Side-chain changes in a minibinder against a polyubiquitin-like protein from Hevea brasiliensis

The site on this polyubiquitin-like protein from the rubber tree posed a problem of mixed chemistry. Its strands carried nonpolar side chains, which favor burial, among lysines and a glutamate, which are costly to shield from water without a polar partner. A 72-residue helical minibinder had to accommodate both. All structures and binding changes described here were predicted by computation, and none was observed experimentally.

Target sequence: MESVEVMLSVTRTKDKLTIDFFMPSSATILHVKEKIEKILKYKVESQALFCNGKTLEDDHSLEFYKFGNFARLDLDELPPQKKFCILVKSPNKETLMKVKATTTVSYLKDKIEKKWGVYKDRLILAHNHEAMDNNLPLSRYNVHTHPVIEVVIQDEPR

Starting binder sequence: MSAWEEFYEEMLDLVEELEEGGDPKEFLERLRKKYKELKEEAPDDESSEEKEKIELLIKALARIVKREEENR

Folding the sequences together gives this model.
């Protein structure tokens, strides 16, 4: 399988420090932030990435943004975000996770996929019996007030 | 910052260790010890969202530990 490599030129806006590196076009913005963390020691949760003034979302790939072989990105340091612990539970598995109010449901599904070894598209997440939308942050559902997320794992996608 | 808030912040760091493969039994023992100490010395009317969240998470962790012991 052949993927396009994208050269990313990332400029930290506060002091114009620039780093350059390659990522496959299939990489997500989260993967890019993880690479930046290794290079600059910025925690992923403290990073905001922009291209042409547009905020880049962690769960989208470089392909999604239609970058060709090259993209110039801007990096800002986010203000500190208060973290909290949640319980993620299904009928037969429970896990504790550290999250932020701005964590998206999609990103949480990525964490669950990694921890439980279950494909993301088999996961349905609910809070207080309300099914959660992949594109919304946990704060939309007030997860911090009752930090339990129920997970249903679908047996039969197709 | 109250004692329960400080405990909750400390618990967040330990949860990160657990996500990375830490030992949940050691974590549970530490949390139970500190919870008991704070409960005995904290004013009753200082019950807070953090205390309730800590209690929920200690109970969840106890279930997780029990399940792992049964699977060994």
């Amino acid at each position: 399988m052949e993927s396009v490599e994208v050269m990313l030129s990332v400029t930290r806006t506060k002091d114009k420090l620039t780093i350059d590196f390659f990522m496959p076009s299939s990489a997500t913005i989260l993967h890019v932030k993880e690479k930046i963390e290794k290079i600059l020691k910025y925690k992923v949760e403290s990073q905001a990435l922009f291209c042409n003034g547009k905020t880049l979302e962690d769960d989208h790939s470089l392909e999604f943004y239609k970058f060709g072989n090259f993209a110039r990105l801007d990096l800002d340091e986010l203000p500190p975000q208060k973290k909290f612990c949640i319980l993620v539970k299904s009928p037969n598995k429970e896990t504790l996770m550290k999250v932020k109010a701005t964590t998206t449901v999609s990103y949480l599904k990525d964490k669950i996929e990694k921890k439980w070894g279950v494909y993301k598209d088999r996961l349905i997440l609910a809070h207080n019996h309300e099914a959660m939308d992949n594109n919304l942050p946990l704060s939309r559902y007030n997860v911090h007030t009752h930090p339990v997320i129920e997970v249903v794992i679908q047996d039969e996608p197709r | 910052m109250s004692a329960w808030e400080e405990f909750y912040e400390e618990m967040l760091d330990l949860v990160e260790e657990l996500e990375e493969g830490g030992d949940p039994k050691e974590f549970l023992e530490r949390l139970r010890k500190k919870y008991k100490e704070l409960k005995e010395e904290a004013p009753d009317d200082e019950s807070s969202e953090e205390k309730e969240k800590i209690e929920l998470l200690i109970k969840a962790l106890a279930r997780i530990v029990k399940r792992e012991e049964e699977n060994r």

The binder approached the target with its first and third helices. Each design was made from the best one so far, called the baseline, and compared with it. All changes were in the binder.

(1) Ala60→Gly removed a methyl group in helix 3 that had rested against target Leu87. In the model, the binder plausibly bound about as well as before. Gly60 only grazed target Leu87 and Glu94, while binder Arg63 gained contact with Glu94 and binder Ile64 with target Thr95. The methyl group may have contributed little, or these gains may have offset its loss. The baseline was unchanged.

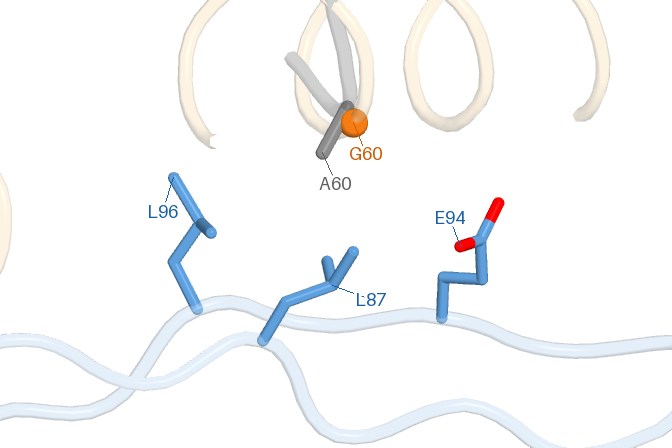
Ala60→Gly is shown near target Leu87, Glu94 and Leu96, with the old side chain in gray, the new one in orange and target residues in blue. Only one of the repeated predictions is pictured each time, with dashes for its possible hydrogen bonds; the discussion ignores those that don't recur across predictions.

(2) Glu16→Lys reversed the charge of a helix 1 residue that had lain along target Lys98 and formed a salt bridge with it. Predicted recognition of the target was poorer than in the baseline. Lys16 made only marginal contact with Lys98, suggesting that the loss came from replacing an attractive pair with two positive charges. Glu16 was retained.

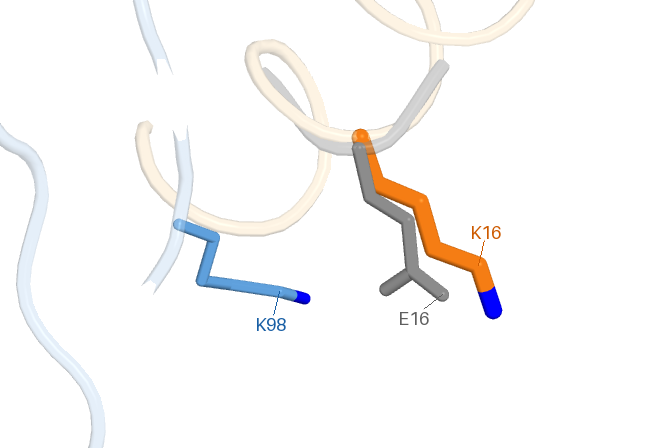
Glu16→Lys is shown with target Lys98.

(3) Lys53→Glu/Arg63→Gln altered two basic residues in helix 3. Lys53 had hydrogen-bonded to the backbone of target His144, and Arg63 had formed a salt bridge with target Glu94 while lying near the like-charged Lys89. Computed affinity fell sharply. Glu53 held no lasting contact, Gln63 scarcely reached Glu94, and binder Tyr8 lost its hydrogen bond to the backbone of target Cys85. Added contacts from binder Ile64 to target Thr95 and Leu96 apparently did not offset the lost polar interactions. The contribution of each change could not be separated, and neither was kept.

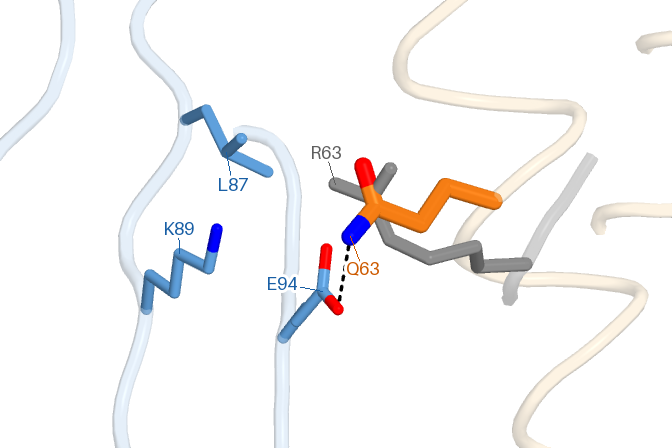
Arg63→Gln is shown with target Leu87, Lys89 and Glu94.

(4) Glu16→Leu/Glu19→Lys replaced two acids in helix 1. Glu16 had paired with target Lys98, while Glu19 had touched target Met97, hydrogen-bonded to the Lys98 backbone and formed a salt bridge with Lys111. The pair was predicted to be a major setback. The binder could not be placed reliably, so no new contacts could be assigned. Removing both acids and adding a positive charge probably made this face unsuited to the target lysines, and the design was discarded.

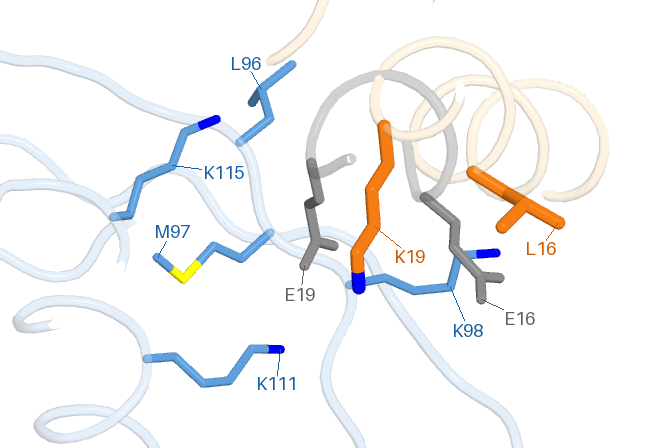
Glu16→Leu/Glu19→Lys is shown near target Met97, Lys98 and Lys111.

(5) Arg63→Ser shortened the helix 3 side chain that had bridged to target Glu94 beside Lys89. The resulting binder was expected to stick to the target far less well than the baseline. Ser63, short and uncharged, hardly contacted Glu94. Because this change stood alone, it suggested that the salt bridge was worth considerably more than any repulsion from Lys89 cost. Arg63 was retained.

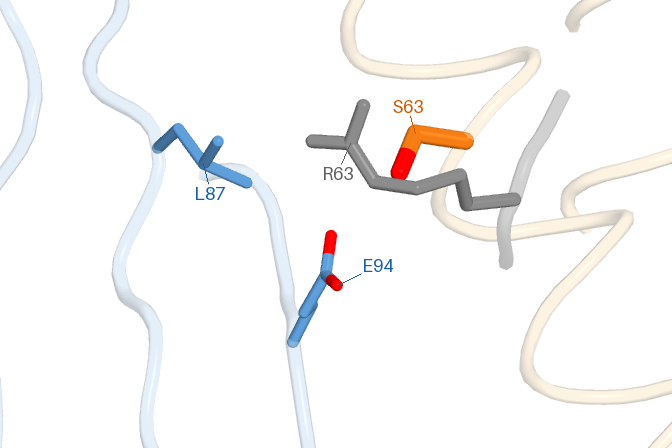
Arg63→Ser is shown with target Leu87 and Glu94.

(6) Ala60→Asp/Ile64→Met changed helix 3 residues that had touched target Leu87 and Glu94, respectively. Introducing them left predicted affinity about unchanged. Asp60 still met Leu87, and the flexible Met64 extended across target Glu94, Thr95 and Leu96. Binder Val15 gained contact with target Lys98, and the backbone of binder Leu18 gained a hydrogen bond to target Lys115. Binder Lys53 lost its bond to target His144, and Arg63 was no longer close to Lys89. Gains and losses may have balanced, and the baseline stood.

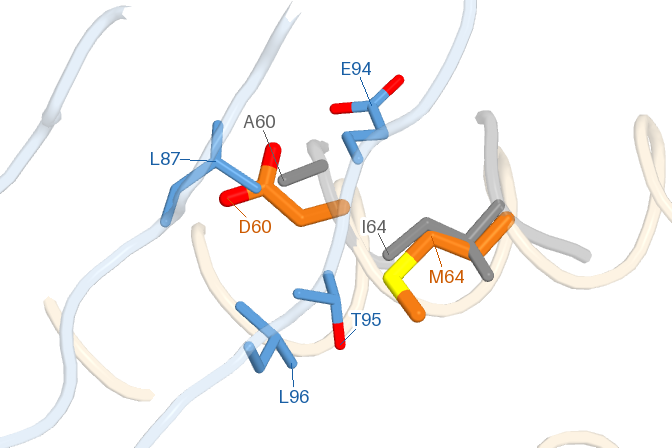
Ala60→Asp/Ile64→Met is shown with target Leu87, Glu94, Thr95 and Leu96.

(7) Val15→Glu/Glu16→Tyr altered adjacent positions in helix 1. Val15 had nestled against target Cys85, Leu96 and Met97, and Glu16 had paired with Lys98. As modelled, this binder plausibly bound far more weakly. Glu15 touched Cys85 and Lys98 but not Leu96 or Met97, and Tyr16 only brushed Lys98. Binder Glu19 lost its contacts with Met97, Lys98 and Lys111, although the backbone of binder Leu12 gained a hydrogen bond to Lys98. A charge on a nonpolar patch and a missing salt bridge could both have unsettled the helix. Neither change was kept.

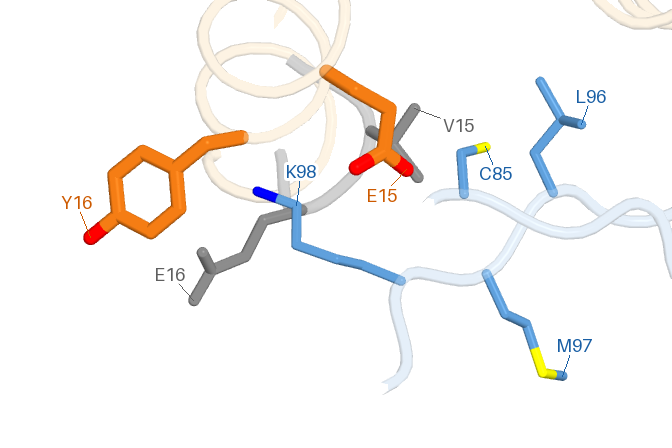
Val15→Glu/Glu16→Tyr is shown with target Cys85, Leu96, Met97 and Lys98.

(8) Leu61→Val/Ile64→Asp replaced helix 3 residues that had lain against target Leu96 and Glu94, respectively. Computed recognition was much poorer than in the baseline, and no dependable bound arrangement emerged. Valine may have been too short to reach Leu96, and aspartate would have brought a negative charge toward Glu94, where uncharged methionine had been tolerated in design 6. Either effect could have contributed, and the pair was dropped.

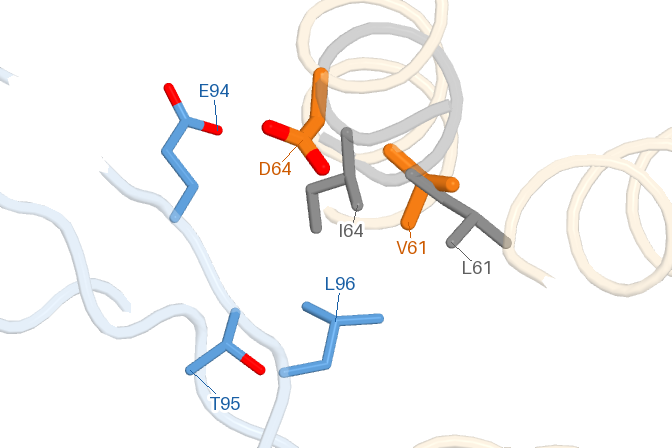
Leu61→Val/Ile64→Asp is shown near target Glu94, Thr95 and Leu96.

(9) Leu18→Tyr put an aromatic ring at a helix 1 position that had only skimmed target Leu96 and Lys115. Predicted affinity rose. Tyr18 settled against Leu96, and binder Ile64 gained contact with target Thr95. The longer side chain probably covered nonpolar surface that leucine had left exposed. This design became the baseline.

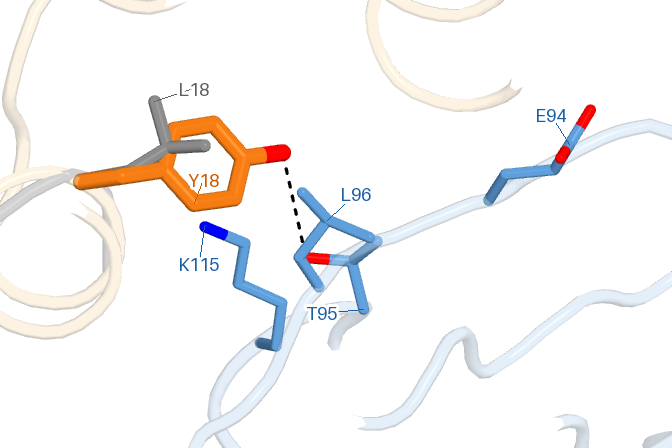
Leu18→Tyr is shown with target Glu94, Thr95, Leu96 and Lys115.

(10) Glu9→Asp/Ala60→Lys shortened a helix 1 acid and lengthened a helix 3 side chain. In the new baseline, Glu9 had only fleetingly met target Lys82, and Ala60 had rested on Leu87. The model marked the combination as a large setback. Asp9 made no persistent contact, Lys60 still touched Leu87, and binder Lys53 lost its bond to target His144. Binder Asp13 gained a salt bridge with target Lys98, and the Tyr18 backbone bonded to target Lys115. These contacts did not explain so large a loss, and both changes were dropped.

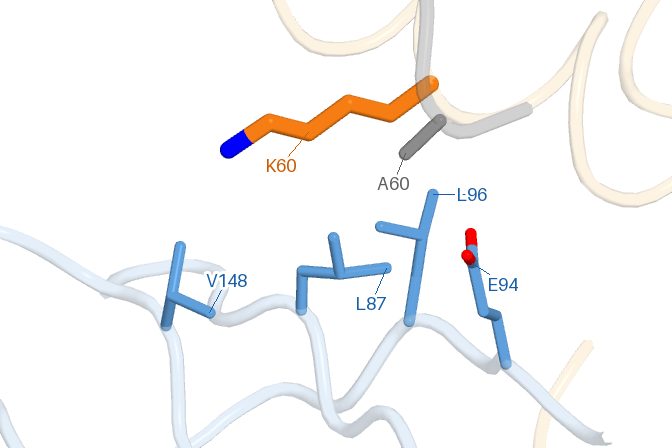
Ala60→Lys is shown with target Leu87, Glu94, Leu96 and Val148.

(11) Arg63→Tyr placed a neutral ring where helix 3 had formed a salt bridge with target Glu94. This binder was predicted to hold the target much more weakly than the baseline, and its position on the target was uncertain. Together with the serine and glutamine designs, the result suggested that neither bulk nor a neutral polar group could stand in for the positive charge. Arg63 again stayed.

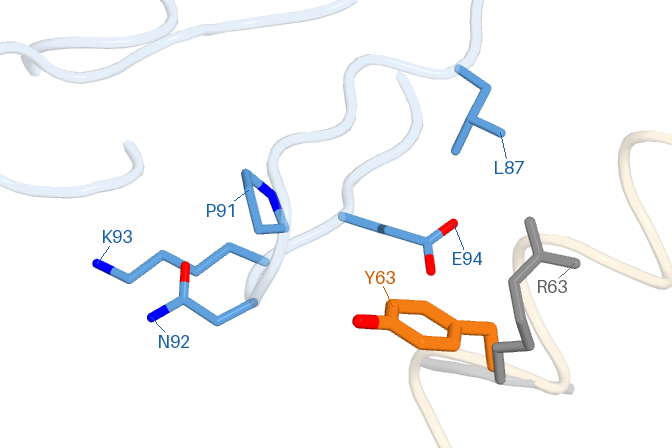
Arg63→Tyr is shown laid onto the earlier design's pose, near target Leu87, Pro91, Asn92, Lys93 and Glu94.

(12) Pro24→Ser/Glu26→Asp changed two helix 2 residues, neither of which had maintained contact with the target. Introducing them increased computed affinity. Ser24 and Asp26 also stayed clear of the target, so the contacts offered no explanation. An indirect effect on the binder's fold was possible, but neither change could be credited alone. Both were carried into the new baseline.

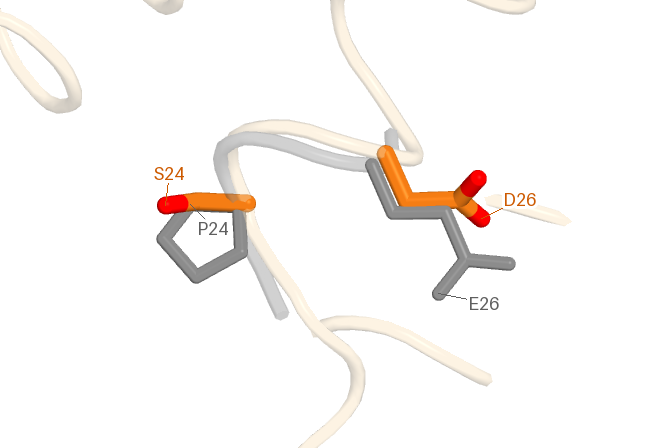
Pro24→Ser/Glu26→Asp is shown, with no target residue close enough to be drawn.

(13) Arg67→Glu reversed the charge of a helix 3 residue that had lain against target Glu94 and formed a salt bridge with it. By prediction, the binder plausibly bound less well. Glu67 lost Glu94 and only grazed target Asn92. Glu94 thus appeared to favor a positive partner at position 67 as well as 63. The change was not kept.

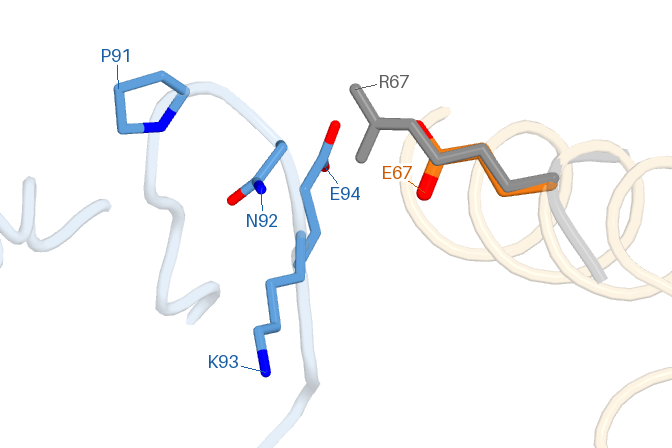
Arg67→Glu is shown with target Pro91, Asn92, Lys93 and Glu94.

(14) Leu12→Asp introduced an acid at a helix 1 position that had fitted among target Lys83, Phe84, Cys85 and Lys98. Modelled recognition was far poorer than in the baseline, and no trustworthy complex was obtained. Despite the nearby lysines, the position probably needed a hydrophobic group to cover Phe84, Cys85 and the lysines' hydrocarbon stems, where a short carboxylate would be costly to bury. Leu12 was retained.

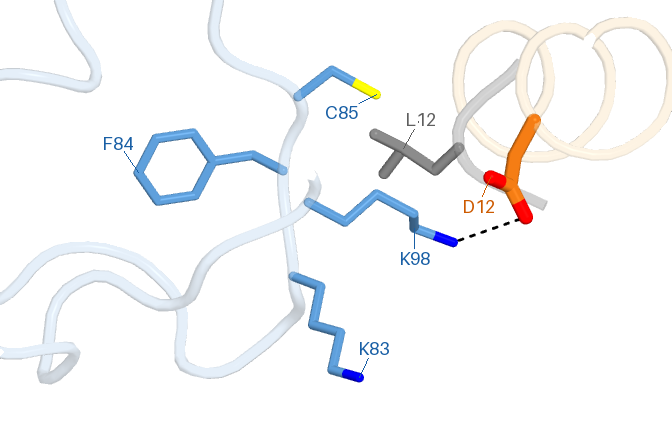
Leu12→Asp is shown near target Lys83, Phe84, Cys85 and Lys98.

(15) Glu16→Arg/Tyr18→Gln altered two helix 1 residues. Glu16 had paired with target Lys98, and Tyr18, in this baseline, had both covered target Leu96 and hydrogen-bonded to Thr95. Predicted affinity fell steeply. Arg16 sat near the like-charged Lys98, Gln18 kept no stable contact, and binder Leu12 lost touch with target Lys83. Charge repulsion and the loss of the ring probably both contributed, consistent with designs 2 and 9. The baseline stood.

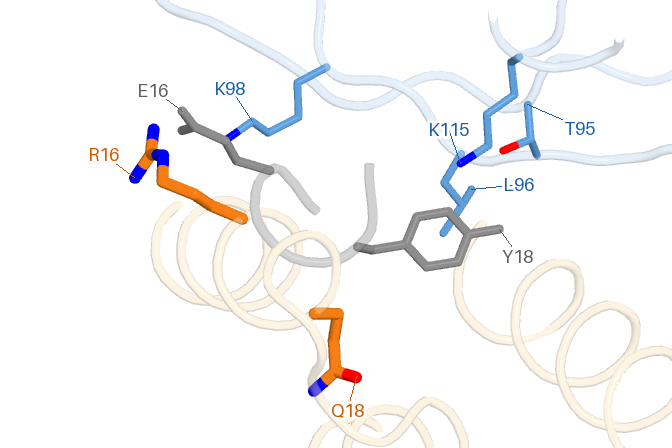
Glu16→Arg/Tyr18→Gln is shown with target Thr95, Leu96, Lys98 and Lys115.

(16) Leu57→Phe enlarged a helix 3 residue that had touched only target Cys85. The calculation indicated a likely improvement. Phe57 retained Cys85 and also reached target Ile86, Leu87, Leu96 and Pro147, while binder Phe27 in helix 2 came into contact with Leu96. Contacts from binder Leu12 to target Lys83 and from binder Leu61 to Leu96 were lost. The ring appeared to fill a hydrophobic space that leucine had only partly occupied, and the change was kept.

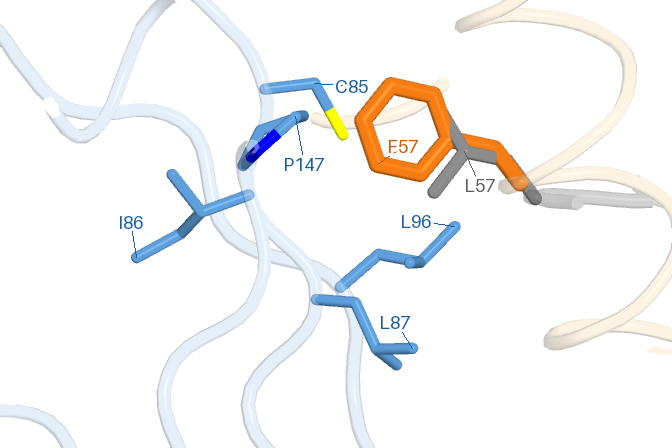
Leu57→Phe is shown with target Cys85, Ile86, Leu87, Leu96 and Pro147.

The best design overall carried Leu18→Tyr/Pro24→Ser/Glu26→Asp/Leu57→Phe. It was predicted to bind far better than the starting binder, with a confidently modelled interface.

Final binder sequence: MSAWEEFYEEMLDLVEEYEEGGDSKDFLERLRKKYKELKEEAPDDESSEEKEKIELFIKALARIVKREEENR

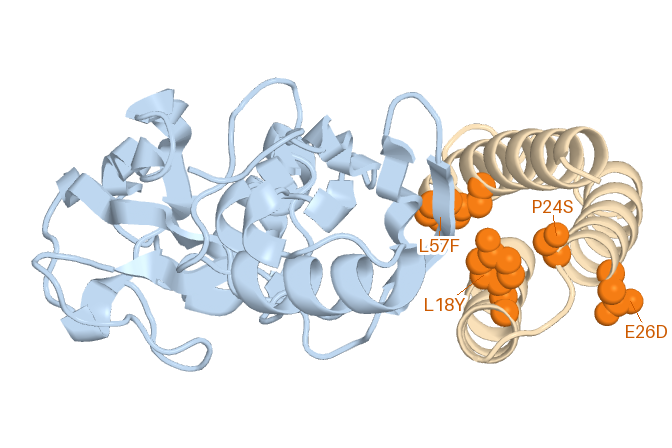
The whole final complex is shown with the target in pale blue, the binder in pale orange and the side chains that differ from the start as orange spheres.

Overall, the predictions favored a hydrophobic center over target Phe84, Cys85, Leu87, Leu96, Met97 and Pro147. Binder Leu12 and Val15 supplied aliphatic contact, and aromatic rings at 18 and 57 each did better than leucine. Around this center, the favored charges complemented the target: Glu16 and Glu19 toward Lys98 and Lys111, and Arg63 and Arg67 toward Glu94. The final model also retained hydrogen bonds from binder Tyr8 and Lys53 to the backbones of target Cys85 and His144, and contact from binder Leu56 to target Pro147 and Val148. Glycine at 60 was tolerated, as was Asp60 together with Met64, and the paired Ser24 and Asp26 were favored without touching the target. The predictions argued against an acid at 12 or 67, a positive charge at 16 and a neutral replacement for Arg63. Acids at 15, 53 and 64 and lysines at 19 and 60 were also disfavored, though less certainly, because each was tested only alongside another change.